Side-chain swaps in a minibinder designed against QueH

The target was the epoxyqueuosine reductase QueH from the Patescibacteria group.

Target sequence: MTKPKMLLHVCCGVCSAYVPEKLLPDYEVTVYFENSNLYPKNEFFKRLEAARVMAEKFNLPFITADYEPAKWYAEVRGLSHEPERGVRCVKCIAHRLDKTMSFAQNNDFSWTATTLSVSRRKNADQINALGFELAQKYKINFLGKDWKKENGEKISQNRAREAGIYRQNYCGCVYSLNTEKTTR

Starting binder sequence: NLKNLPPEQKIMYFIEEADREYRKKKGTLTEEEFEDIFEKHKKEAIELSGNEEDADDWFDSFYDYFRDEYLN

Co-folded model of the target and the binder:
């Protein structure tokens, strides 16, 4: 029996260090790096390379979406003053999931998932609600998970540390940089 | 306050300023005006961020978006 093909959106090396292991028993997984929200351009490449290393350790195909920060900007323009995890971040997540599902639909993936909910800073219910709504739009399947459960975040962090890959210290978008520097 | 922003946010500030200036001229913008506005804000971003490479890269990423949005 052939495992269904899953396109797994990954946001970073840390978030991709654990999740594929949980999916491989049931899915034929391809890693999809889509993060046009990232600033500066060098941060995009640092996270991309970390995710590529982790995909190689799992022997998974790795696909990089184009880096298109202006298209991300078009979705969040006028919201620069919104608080973290507010409406700007909802639109940011929706944009990234929308690109993932569009690619999946056009490339014969029947399932999608995201690693975004590995982070304690992310609301899994909110992410999954967006994922299910977009899945209806594209007539594709979305696997709604909270990857923090069963120590997922800690396992991800430990594996990233052991692999020696880049571990980011901010959300990644230009509007998040001051917030992290003001709270130690 | 622009002085207190990280260099990366200074670059984004000038992207947003360019976008605002283009919006004021939407429907009447000439190609020459488009290029002048783009280069003016890129020059300011380079000068105030102190990072020409990042400012060039970031502005180049927005060039086609601004053209499509404002020049038809």

All structures and effects on binding were inferred from computational predictions, and none was measured.

The first variant carried D57Q in binder helix 3, where Asp57 only grazed the target's Lys41. In the starting design, this swap seemed inconsequential for predicted binding, and it was not kept. Gln57 made the same marginal contact, suggesting that the negative charge had contributed little.

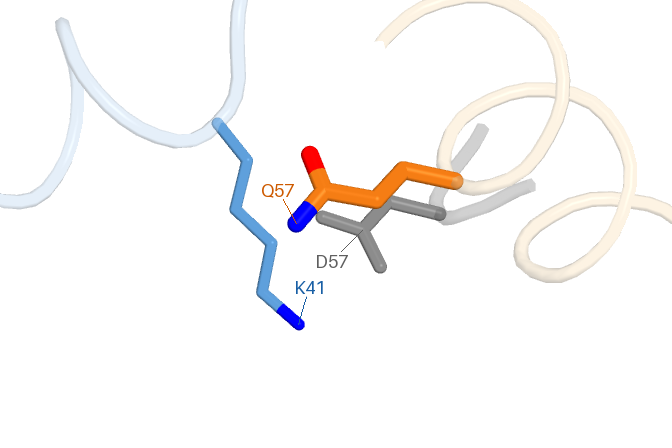
The D57Q swap, with the old side chain in gray, the new one in orange and the target's Lys41 in blue. These views use one predicted model apiece and draw its polar contacts as dashes; the text counts only contacts that most of the models share.

E69A shortened a helix 3 glutamate that lay just within reach of the target's Arg77. The variant and the starting design were predicted to bind about equally, so Glu69 stayed. Ala69 had no lasting contact with the target, but there had apparently been little to lose.

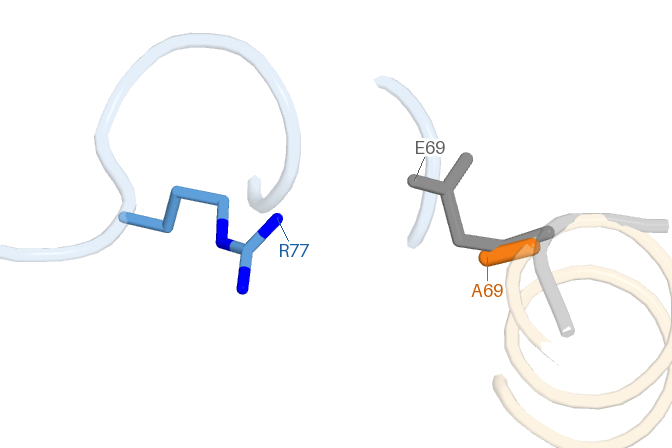
The E69A swap beside the target's Arg77.

Y70M replaced the neighbouring binder residue, Tyr70, which also brushed the target's Arg77. The computed comparison with the starting design was a tie, and the swap was dropped. Met70 made no persistent contact, while the binder's Arg23 settled against Arg77. The ring at position 70 therefore appeared dispensable.

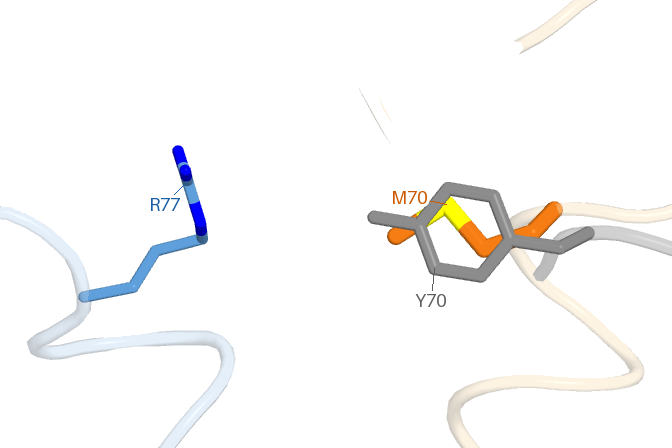
The Y70M swap near the target's Arg77.

R23F in helix 1 was combined with D54H, F62W and E69T in helix 3. The binder's Arg23 had sat near the like-charged target Arg77, and Phe62 against the target's Ala70 and Tyr73, while Asp54 and Glu69 skimmed its Pro40 and Arg77, respectively. Together the swaps appeared neutral for modelled binding and were not retained. His54 lay against the target's Tyr39 and hydrogen-bonded to it, Trp62 kept the partners of Phe62, and Phe23 and Thr69 found no stable ones. The binder's Glu16 gained packing with Tyr73, but its Met12 and Ser61 lost theirs with the target's Tyr175 and Pro69. Gains and losses may have cancelled.

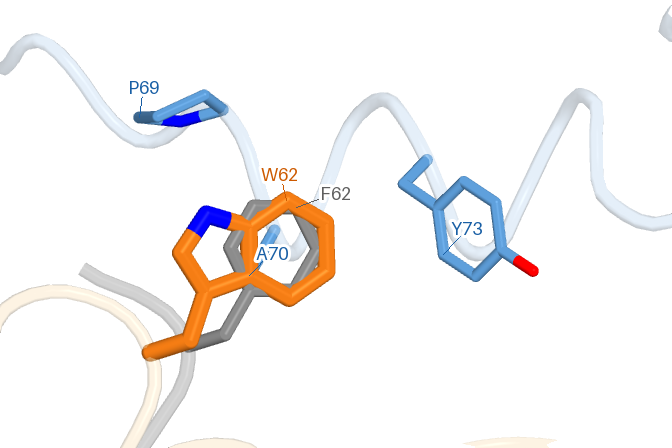
The F62W swap with the target's Pro69, Ala70 and Tyr73.

E8N, E16F, R23K and F62Y came next. The binder's Glu8 had rested on the target's Tyr39 and Leu177, hydrogen-bonding to Tyr39 through its own backbone, and Glu16 had hydrogen-bonded to the target's Tyr175. Arg23 and Phe62 had the neighbours already described. This variant was predicted to bind far more weakly than the starting design and was discarded. It could not be placed reliably on the target. Losing the polar group of Glu16 was a plausible cause, although no swap was isolated.

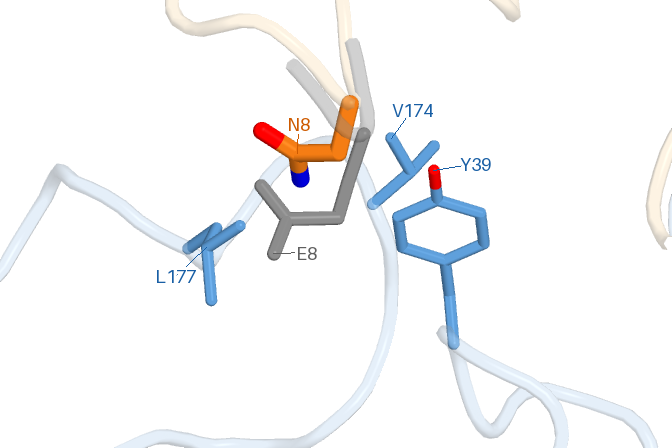
The E8N swap with the target's Tyr39, Val174 and Leu177.

Q9R, I11K, E16Q and R23M all fell in helix 1. The binder's Gln9 had hydrogen-bonded to the backbone of the target's Val174, and Ile11 had grazed its Tyr39, while Glu16 and Arg23 faced its Tyr175 and Arg77. The predicted advantage went to the starting design, which was kept. No dependable bound arrangement emerged to explain this, though adding two positive charges while neutralizing Glu16 may have suited the surface poorly.

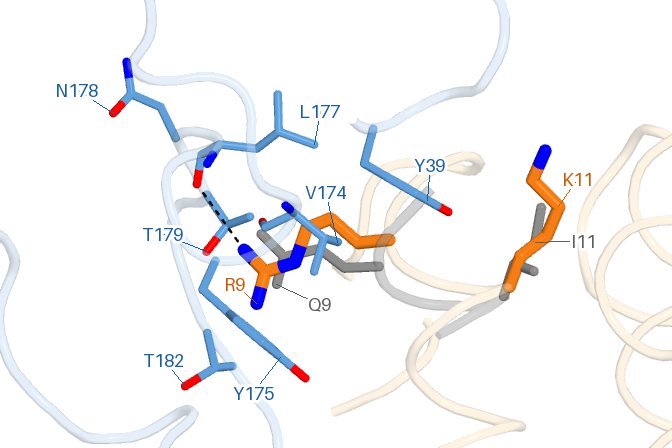
The Q9R and I11K swaps with target residues including Tyr39, Val174, Tyr175 and Leu177.

Another variant combined P6A, Q9L, E16K and F62M. Pro6, in a binder loop, had lightly touched the target's Asn178; Gln9 and Glu16 had supplied hydrogen bonds, and Phe62 aromatic packing. The set seemed strongly unfavorable to predicted binding and was rejected. Its position on the target was uncertain. Reversing the charge at position 16 could have been costly, but the other swaps could not be excluded.

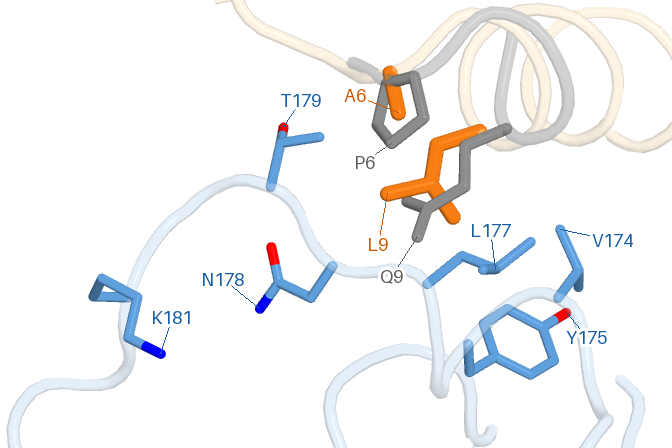
The Q9L and P6A swaps with target residues including Val174, Tyr175 and Asn178.

E8K, R23L, F62W and Y65M revisited three binder positions and added Tyr65, which had covered Ala70, Tyr73 and Ala74 on a target helix. The variant was expected to bind more weakly than the starting design and was set aside. Its contacts could not be assigned with confidence. Trp62 had been tolerated in another combination, which pointed tentatively to the other swaps or to their joint effect.

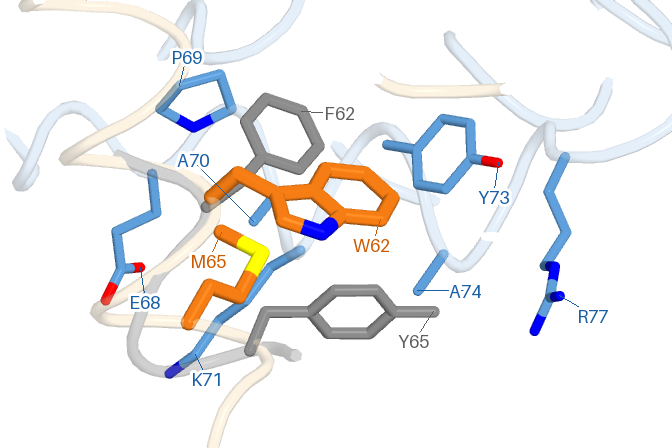
The Y65M and F62W swaps, laid onto the earlier design's pose, with target residues including Ala70, Tyr73 and Ala74.

P6Q, D19E, D57E and F62A were then made together. Asp19, in binder helix 1, had formed a salt bridge with the target's Arg77 and both leaned on and hydrogen-bonded to its Tyr73, a ring that Phe62 also touched. The binder's Pro6 and Asp57 had been peripheral. In computed binding, the starting design held a large advantage and remained the best design so far. The variant had no trustworthy placement. Lengthening Asp19 and removing the Phe62 ring might have disturbed both contacts with Tyr73 at once.

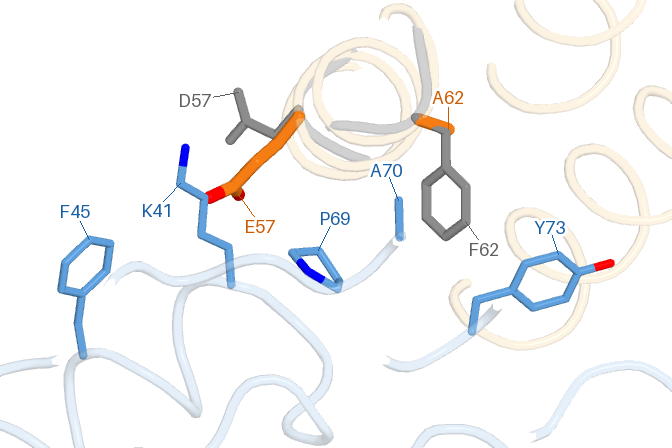
The F62A and D57E swaps, laid onto the earlier design's pose, with target residues including Lys41, Ala70 and Tyr73.

D57S and W58M altered adjacent residues of helix 3. Asp57 had grazed the target's Lys41, whereas Trp58 had lain across its Tyr39, Tyr67 and Pro69. The pair appeared favorable to predicted binding, and both swaps were carried forward. Ser57 still scarcely reached Lys41, Met58 kept Tyr39 and Pro69 but gave up Tyr67, and the binder's Glu16 gained packing with the target's Tyr73. A flexible methionine may have fitted this patch more easily than a rigid indole, although neither swap was tested alone.

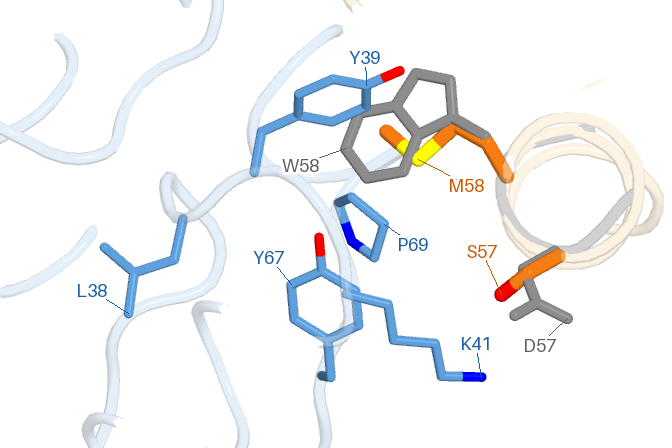
The W58M and D57S swaps with the target's Leu38, Tyr39, Lys41, Tyr67 and Pro69.

Y65W enlarged the helix 3 ring that rested on the target's Ala70, Tyr73 and Ala74. The variant was predicted to bind more tightly than the best design so far and took its place. Trp65 kept the same partners, while the binder's Asp54 and Met58 now met the target's Pro40, and Ser57 pressed against its Lys41. The benefit may thus have come from a subtle reseating of helix 3.

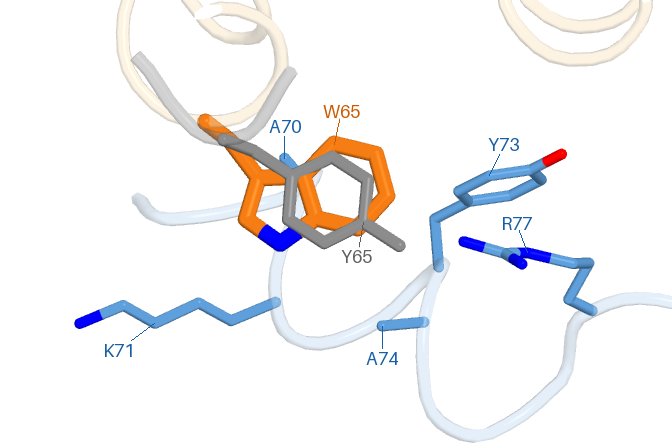
The Y65W swap with target residues including Ala70, Tyr73 and Ala74.

E8G, E17Q, L48E and S61F spanned all three binder helices. The backbone of Glu8 had hydrogen-bonded to the target's Tyr39, and Ser61 had sat against its Pro69. Glu17 in helix 1 and Leu48 in helix 2 had no regular target partners. The modelled advantage lay with the variant, and all four swaps were adopted. The binder shifted, with Phe61 contacting the target's Tyr39, Pro69 and Val174, and Gly8 skimming its Val174, Tyr175 and Leu177. Gln17 and Glu48 remained unengaged. The binder's Leu5 reached the target's His81, and Gln9 hydrogen-bonded to the target backbone at Ser80 and Glu82, while Gln9, Asp54 and Ser57 lost their packing with Leu177, Pro40 and Lys41, respectively. The new ring plausibly filled a hydrophobic gap while glycine made room for the shift, but their contributions could not be separated.

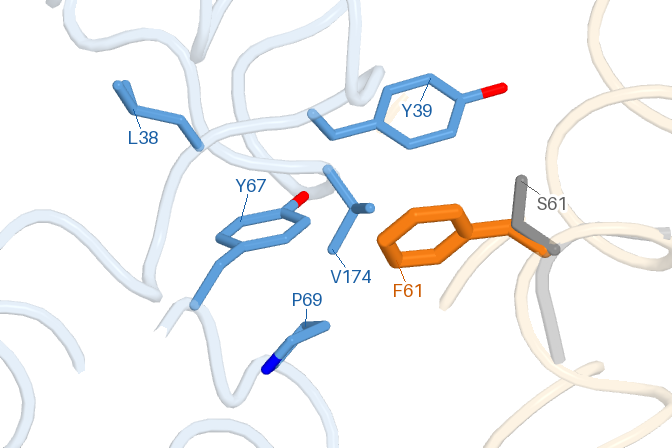
The S61F swap, with the old binder laid onto the new pose, among target residues including Tyr39, Pro69 and Val174.

P6S replaced the binder's loop proline, which by then had no consistent target contact. In the best design so far, it seemed to make no real difference to predicted binding, so Pro6 stayed. Ser6 brushed the target's Tyr175 and Leu177, and the binder's Phe61 lost its packing with the target's Val174. These changes were probably minor or offsetting.

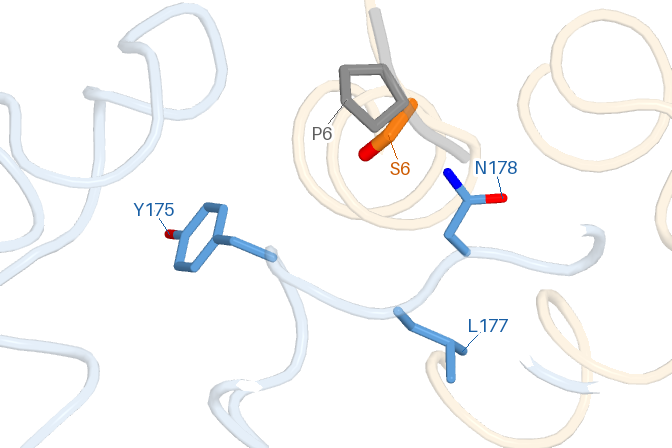
The P6S swap with the target's Tyr175, Leu177 and Asn178.

E16M removed a carboxylate from helix 1. Glu16 had been nestled among the target's Tyr73, Arg77, Gly78, Ser80 and Tyr175, hydrogen-bonding to the backbone of Gly78 and Ser80 and to the side chains of Ser80 and Tyr175. The variant was computed to bind more weakly than the best design so far, and Glu16 was kept. Met16 only grazed Tyr73, and the binder moved. Its Leu5 left the target's His81, Gln9 traded the target's Ser80 and Glu82 for Val174, and Met58 gained contact with the target's Pro69. Methionine could not reproduce the glutamate's hydrogen bonds, which had probably anchored helix 1 to this loop.

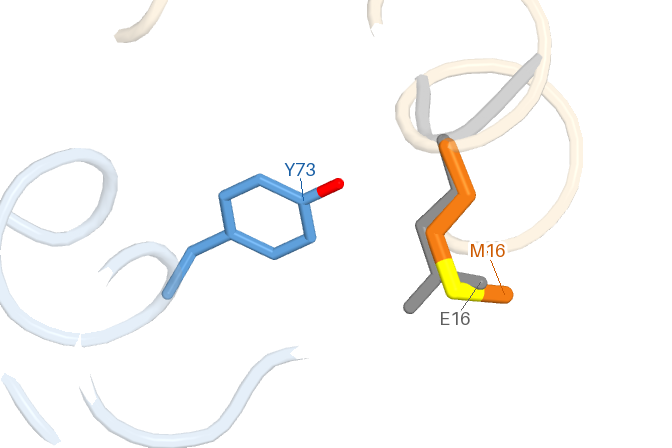
The E16M swap beside the target's Tyr73, with the old binder laid onto the new pose.

W65I put a smaller, branched side chain in helix 3, where Trp65 had lain on the target's Ala70 and Tyr73. Against the best design so far, the predicted advantage went to the variant, which was adopted. Ile65 sat on the target's Pro69 and Ala70, and the binder's Phe66 took up contact with Tyr73. The binder's Glu69 formed a salt bridge with the target's Arg77, and Ser57 hydrogen-bonded to its Tyr39, although Glu16 and Phe61 lost packing with Arg77 and Val174, respectively. Since enlarging this residue had helped earlier, the preferred size probably depended on the pose, with isoleucine now letting its neighbours reach the target.

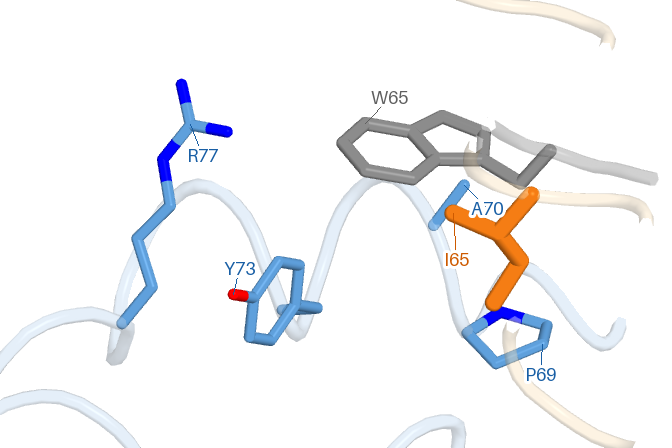
The W65I swap with the target's Pro69, Ala70, Tyr73 and Arg77.

The best design overall carried E8G, E17Q, L48E, D57S, W58M, S61F and Y65I. It was predicted to bind far better than the starting design, and its interface was modelled with confidence.

Final binder sequence: NLKNLPPGQKIMYFIEQADREYRKKKGTLTEEEFEDIFEKHKKEAIEESGNEEDADSMFDFFYDIFRDEYLN

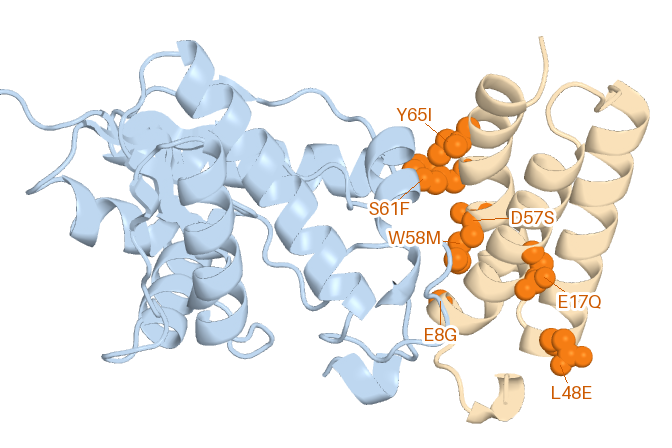
The final complex, with the target in pale blue, the binder in pale orange and the side chains that differ from the start as orange spheres.

The predictions favored a binder with polar anchors on helix 1: Glu16 for the target's Gly78, Ser80 and Tyr175, Gln9 for the nearby loop backbone, and Asp19 for its Tyr73 and Arg77. Of these, only Glu16 was tested alone. Beside them, the binder's Met12 supplied hydrophobic packing, and the small Gly8 made a backbone hydrogen bond with the target's Leu177. On helix 3, the predictions favored hydrophobic side chains over the target's Tyr39, Pro69, Ala70, Tyr73 and Val174, namely a flexible Met58, aromatic rings at 61, 62 and 66, and, in the final pose, a compact Ile65. Ser57 and Glu69 flanked this strip with polar contacts. Single swaps at then-peripheral binder positions 6, 57, 69 and 70 offered little. The predictions argued against replacing Glu16, since every variant that did so fared worse, and against changing several established contacts at once, particularly the polar anchors together with Phe62.